User: What surface does this minibinder cover on its target, a DapH/DapD/GlmU-related protein from Actinomycetes?

Target: MTGCFINFDAVFLDPAPITLGNHVQIGPRCQLLTPLHPMEDHEARKAGVESAGPITIGNNVWLGGGVIVCPNVTIGDNVVIGAGSVVTRDIPSHTFAAGYPARVKREI

Starting design: MEVRLIFSSDDLRIIRFTNKDGSKEYMIQVRSKDEKKFDKVIKKIEKLKEKIGSESLTLRISRAGDWYEISFTVPGSYLDEALKIV

Expert: The 86-residue binder lays its strands across the target's N-terminal region, covering loop residues from M1 to A10 and strand residues such as F12, I18 and L20. This surface offers hydrophobic side chains, backbone groups for hydrogen bonding and some acidic residues. The structures are models, and every effect on binding is predicted, not measured.

User: Binder E55, in a loop, only grazes target M1. What does E55→D do?

Expert: Computed binding stays about level. The shorter acid also just brushes target M1, so this position probably contributes little.

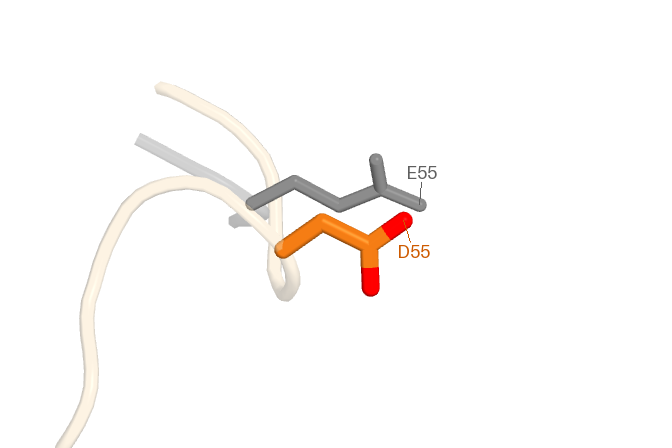
E55→D is shown with the old side chain gray and the new one orange; target residues, blue in other close-ups, are too distant to appear. The close-ups each come from a single predicted structure, whose polar contacts are dashed; the description keeps to bonds found in a majority of the models.

User: In binder strand 1, V3 rests against target F12 and L20 and pairs its backbone with I18. In strand 4, R60 touches target F5 and hydrogen-bonds to the C4 backbone. What about V3→H/R60→Y?

Expert: This mutant is predicted to bind far worse. It has no reliable placement on the target, so its contacts cannot be read. Polar histidine may suit the hydrophobic patch poorly, but either mutation could be responsible.

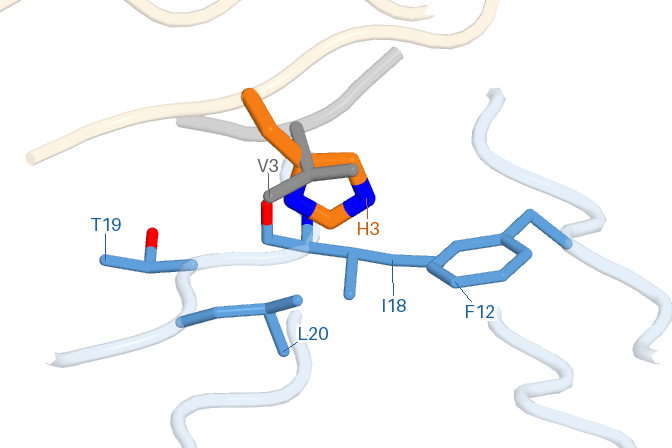
V3→H is shown with target F12, I18, T19 and L20.

User: And D11→E, at a binder loop residue that skims target F8?

Expert: Predicted binding hardly moves. Despite its extra reach, glutamate still only skims target F8. Binder P75 picks up contact with target M1, to no evident benefit.

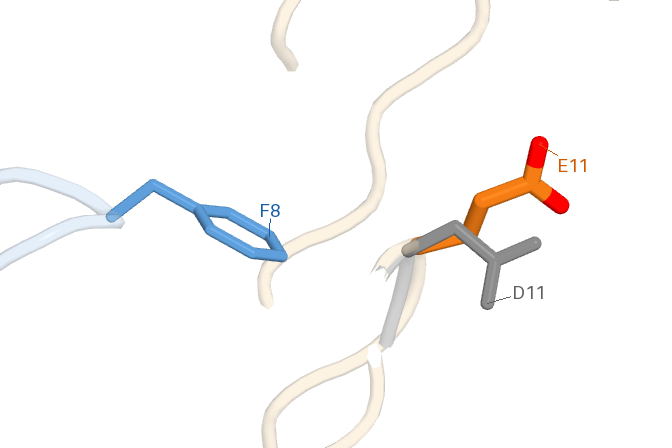
D11→E is shown beside target F8.

User: Binder F17, in strand 2, lies against target T2, C4 and I6, while binder V3 meets target F12 and L20. How does V3→L/F17→P fare?

Expert: Computed binding goes down sharply, and no trustworthy complex emerges. Proline lacks a backbone NH and often disrupts strands, making it a plausible cause, though the larger leucine may also fit badly.

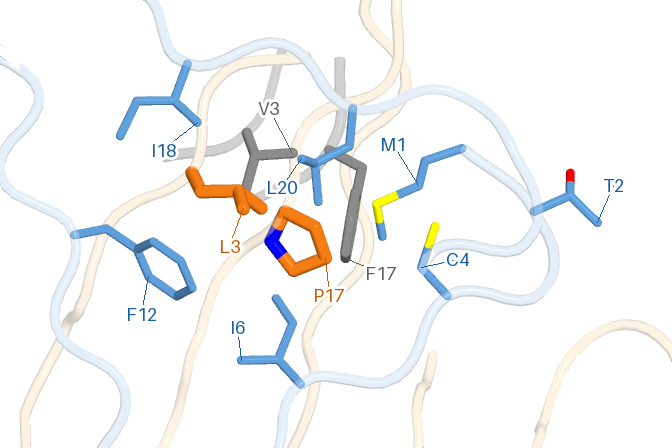
V3→L/F17→P is shown with target M1, T2, C4, I6, F12, I18 and L20.

User: Binder L5, in strand 1, scarcely reaches target F12 and D14. What happens with L5→I?

Expert: The mutant is predicted to bind better and becomes the incumbent, the design that subsequent mutations build on. I5 now sits against target F12. Isoleucine branches nearer the backbone and favors strands, which probably helps present its hydrophobic surface to that ring.

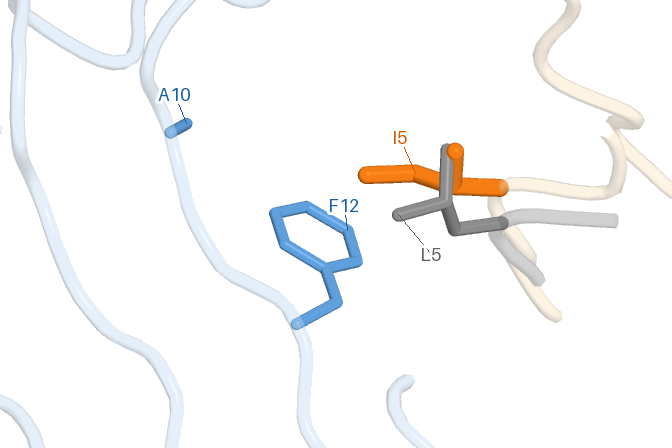
L5→I is shown with target A10 and F12.

User: Next door, binder R4 forms a salt bridge with target D14. What does R4→K do?

Expert: It leaves computed binding about the same, so the incumbent keeps R4. Lysine also bridges to target D14, suggesting that either positive side chain serves.

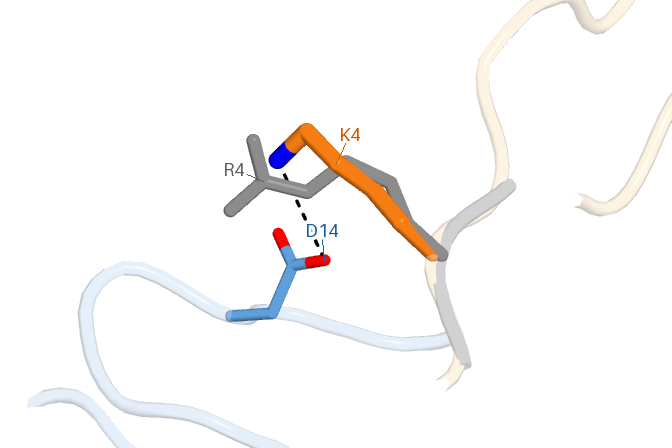
R4→K is shown beside target D14.

User: In binder strand 3, E25 contacts target M1, and R31 leans on target F8 while salt-bridging to D9. What about E25→M/R31→Y?

Expert: Computed binding goes down. M25 still meets target M1 and Y31 meets target F8, but the salt bridge disappears. Binder R13 also shifts its hydrogen bonds from the backbone of target F8 and A10 to that of I6 and N7. The lost charge pair may explain the drop, although this mutant cannot separate its mutations.

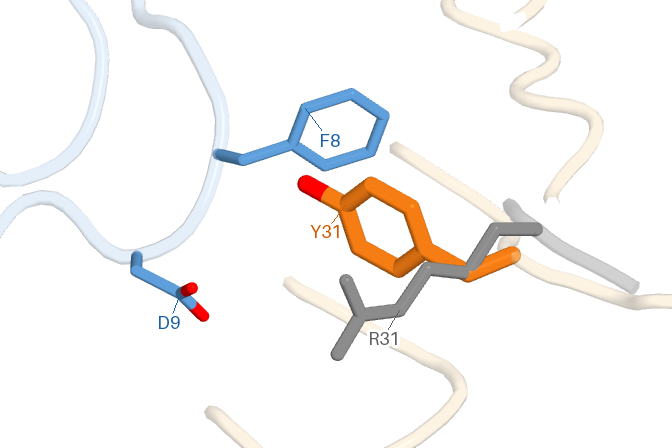
R31→Y is shown with target F8 and D9.

User: F17→M/R60→Y replaces the binder's ring against target T2, C4 and I6, and its arginine against target F5. How does it compare?

Expert: It is predicted to bind worse than the incumbent. Y60 retains contact with target F5, whereas M17 trades the ring's partners for target M1. That lost packing is a likely cause, though a cost from Y60 remains possible.

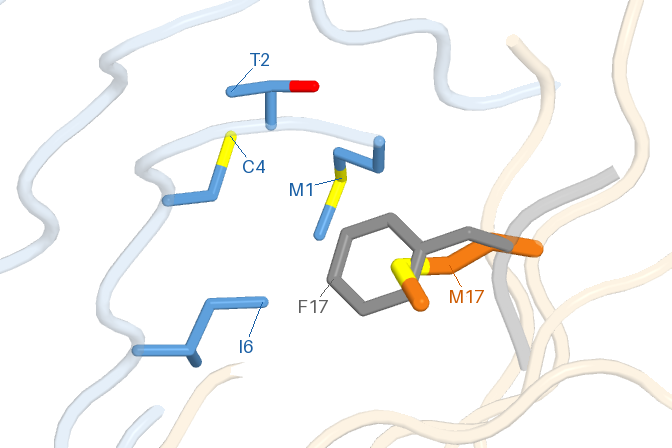
F17→M is shown with target M1, T2, C4 and I6.

User: What if E25→D shortens the binder side chain resting on target M1?

Expert: There is little change in predicted binding. Aspartate hardly reaches target M1, so close packing here seems dispensable. The incumbent stays.

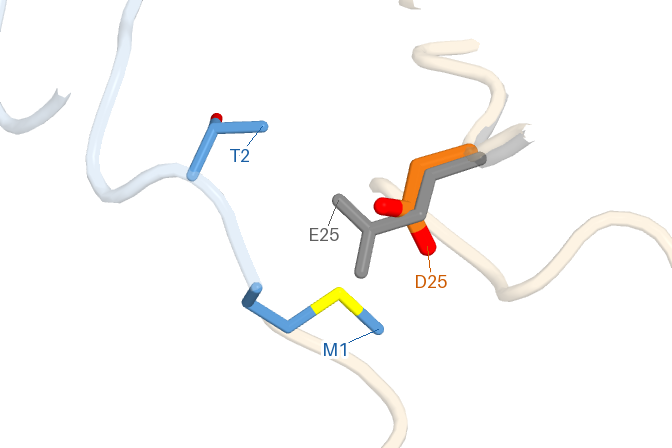
E25→D is shown with target M1 and T2.

User: What about V3→D/R4→H, where valine meets target F12 and L20 and arginine pairs with target D14?

Expert: Computed binding falls steeply, leaving no dependable bound arrangement to inspect. Aspartate would put a charge in a hydrophobic patch, and mostly neutral histidine could weaken the salt bridge. All three mutants that alter V3 lose a reliable placement, which implicates it, but each carries another mutation.

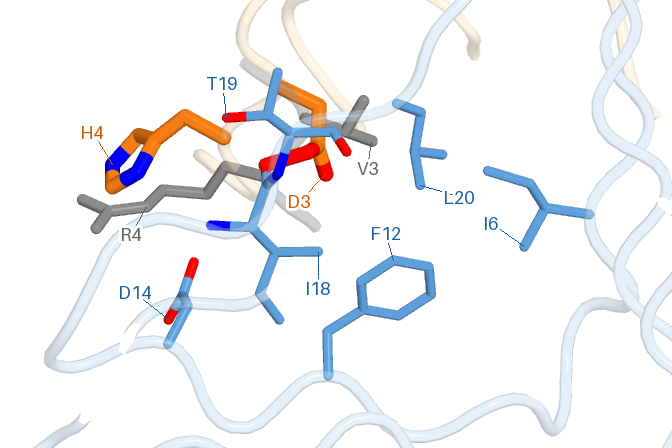
V3→D/R4→H is shown with target I6, F12, D14, I18, T19 and L20.

User: And F17→R alone, replacing the ring that covers target T2, C4 and I6?

Expert: This one is predicted to bind worse. Arginine touches target M1 and hydrogen-bonds to N22 instead, and binder R31 loses its bridge to target D9. The new contacts apparently cannot make up for those given up.

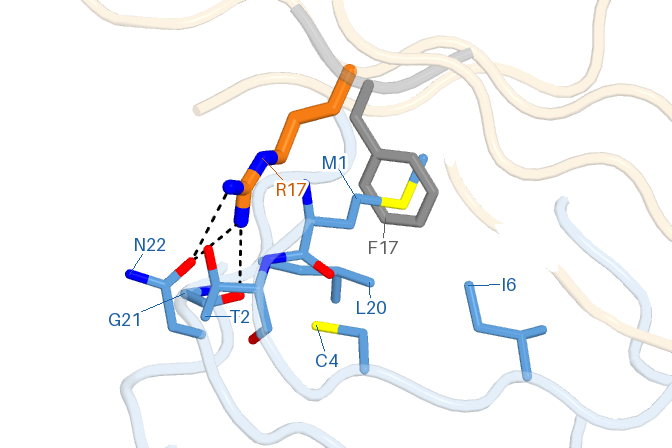
F17→R is shown with target M1, T2, C4, I6, L20, G21 and N22.

User: Binder I5 contacts target F12, and binder R31 engages target F8 and D9. What does I5→M/R31→K do?

Expert: Computed binding drops. M5 still reaches target F12, and K31 keeps the bridge to target D9 but leaves F8. Binder R13 loses its hold on target F8 too, although binder E69 gains contact there. Arginine may be valuable for combining charge with packing, but the flexible methionine could share the blame.

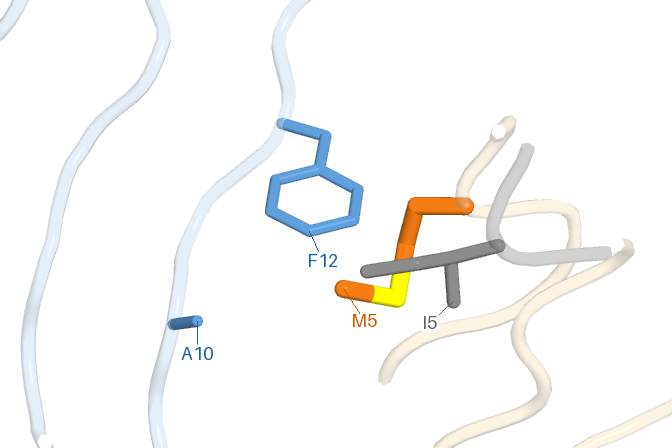
I5→M is shown with target A10 and F12.

User: Binder Q29, in strand 3, hydrogen-bonds to the target I6 backbone and touches F8. Binder S56, in a loop, grazes target M1. How does Q29→S/S56→Y do?

Expert: It is predicted to bind about as well as the incumbent, which stays. S29 retains contact with target F8 without the hydrogen bond, and Y56 finds no consistent partner. The bond may matter little, or new packing between binder M27 and target I6 may compensate.

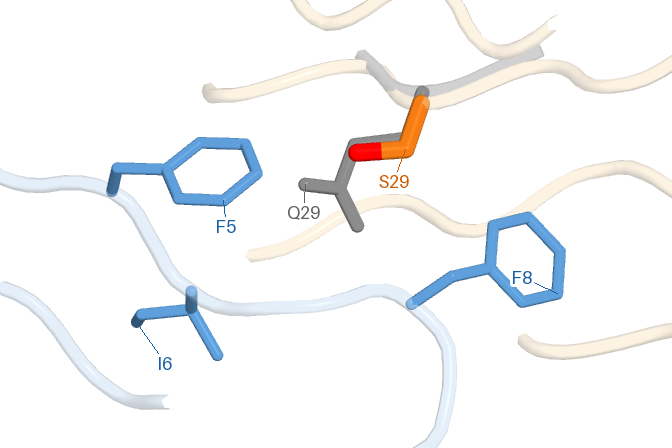
Q29→S is shown with target F5, I6 and F8.

User: The binder's own M1, in strand 1, touches target T2 and pairs its backbone with L20. What about M1→Q?

Expert: Computed binding holds steady. Glutamine preserves both interactions, as seems reasonable when one relies only on backbone atoms. Binder E2 also settles against target P17.

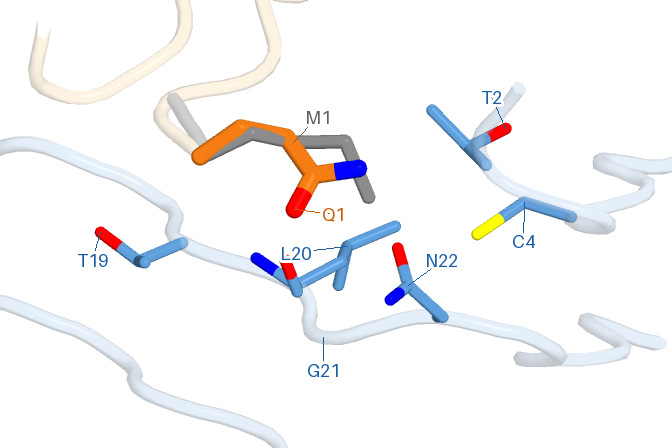
Binder M1→Q is shown with target T2, C4, T19, L20, G21 and N22.

User: What does R31→Y do by itself, given arginine's contacts with target F8 and D9?

Expert: The mutant is predicted to bind worse. Tyrosine stays against target F8 but loses the D9 salt bridge, and binder R13 again rearranges its hydrogen bonds. This mutation is therefore costly without E25→M, probably in part because a neutral ring cannot complement the acid.

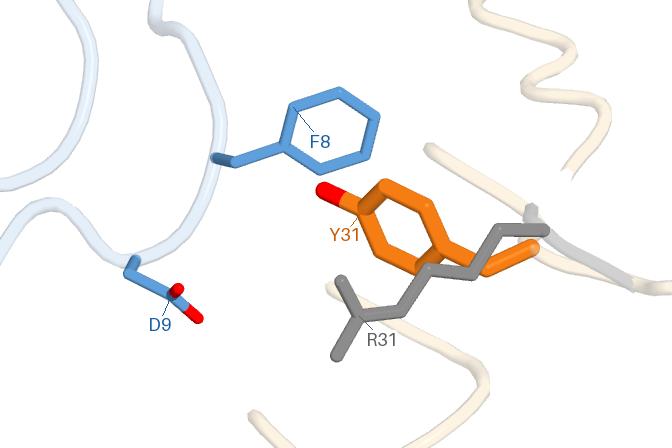
R31→Y is shown beside target F8 and D9.

User: How about F17→L, swapping the ring against target T2, C4 and I6 for an aliphatic side chain?

Expert: Computed binding goes down. Like methionine and arginine, leucine contacts target M1 in place of the ring's partners. Hydrophobicity alone seems insufficient, and phenylalanine's broad, flat shape probably fits this patch better.

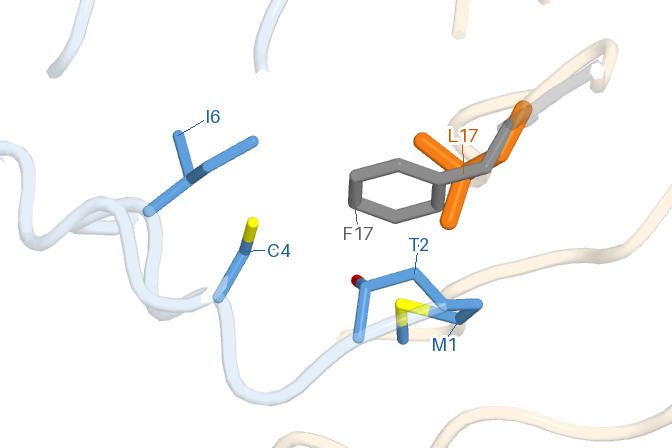
F17→L is shown with target M1, T2, C4 and I6.

User: And Q29→E, at the glutamine that bonds to the target I6 backbone and rests on F8?

Expert: Predicted binding is essentially unchanged. Charged glutamate cannot donate a hydrogen bond, and it keeps only the contact with target F8. As with serine, the bond appears expendable. The incumbent still carries only L5→I.

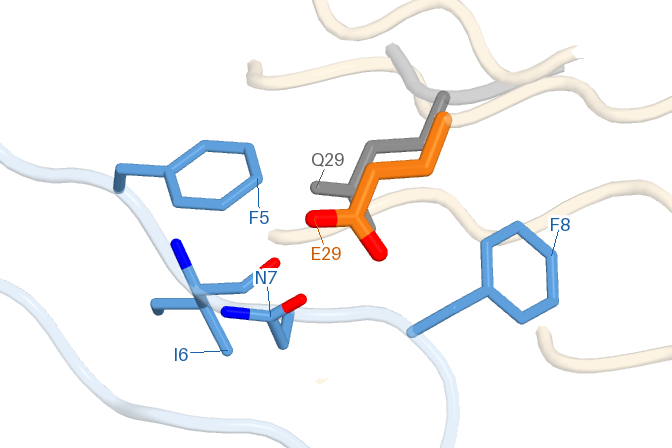
Q29→E is shown with target F5, I6, N7 and F8.

User: Binder E2, in strand 1, lightly brushes target P17, I18 and T19. Binder M27, in strand 3, lies against target F5. What happens with E2→R/M27→Q?

Expert: Computed binding goes up by a large margin, making this the new incumbent. R2 rests on target P17, while Q27 packs against target I6 and hydrogen-bonds to its backbone. Binder V3, E25 and Q29 gain contacts with target I18, T2 and N7, respectively, though binder R13 lets go of target F8. Glutamine may satisfy an exposed backbone group while arginine extends the packing, but neither mutation can be credited alone.

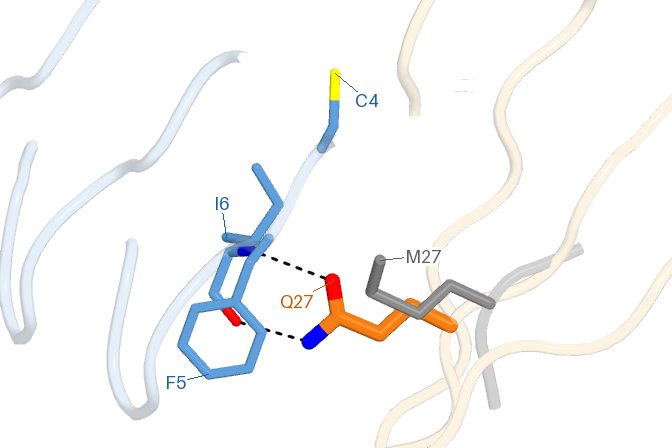
M27→Q is shown with target C4, F5 and I6.

User: Binder M1 now touches target T2, L20, G21 and N22, still pairing with the L20 backbone. What does M1→T do?

Expert: Computed binding remains about the same, so the incumbent keeps methionine. Threonine loses the packing but retains the backbone bond to target L20, suggesting again that this side chain matters little.

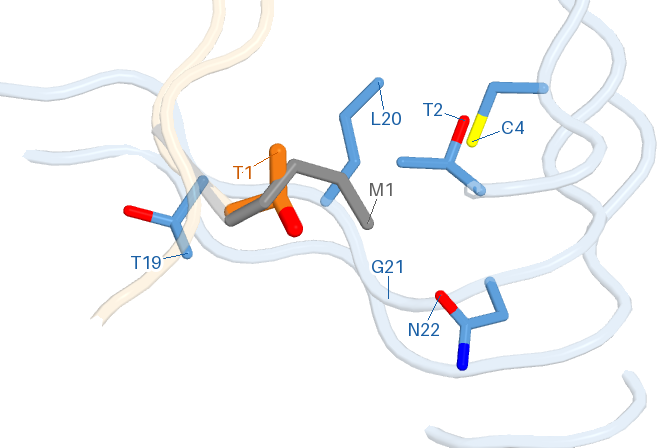
Binder M1→T is shown with target T2, C4, T19, L20, G21 and N22.

User: Which design is best overall?

Expert: The incumbent, carrying E2→R/L5→I/M27→Q. It is predicted to bind far better than the starting design, and its interface is modeled with confidence.

Final design: MRVRIIFSSDDLRIIRFTNKDGSKEYQIQVRSKDEKKFDKVIKKIEKLKEKIGSESLTLRISRAGDWYEISFTVPGSYLDEALKIV

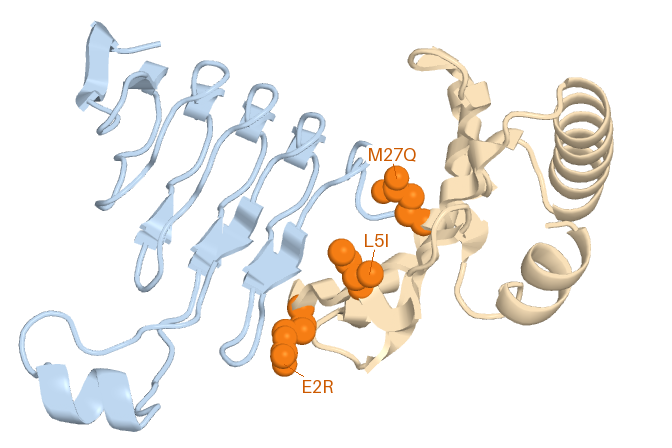
The whole final complex is shown with the target pale blue, the binder pale orange and the side chains that differ from the start as orange spheres.

User: So what does this target want from a binder?

Expert: The predictions favor a first strand that pairs its backbone with target I18 and L20 and presents branched hydrophobic side chains, V3 and I5, to target F12. The evidence for I5 is direct, while that for V3 comes from double mutants. Between them, either arginine or lysine can meet target D14.

Across the target's N-terminal loop, they favor phenylalanine at binder position 17 against target T2, C4 and I6, and arginine at 31 to engage both target F8 and D9. Binder R2 and Q27 are favored as a pair, supplying a long side chain against target P17 and an amide for the target I6 backbone.

Binder positions 1, 11, 25, 29, 55 and 56 tolerate at least some substitution with no clear predicted gain. The models argue against replacing F17 or removing the charge at 31 and, less directly, against polar residues at 3 or proline within strand 2.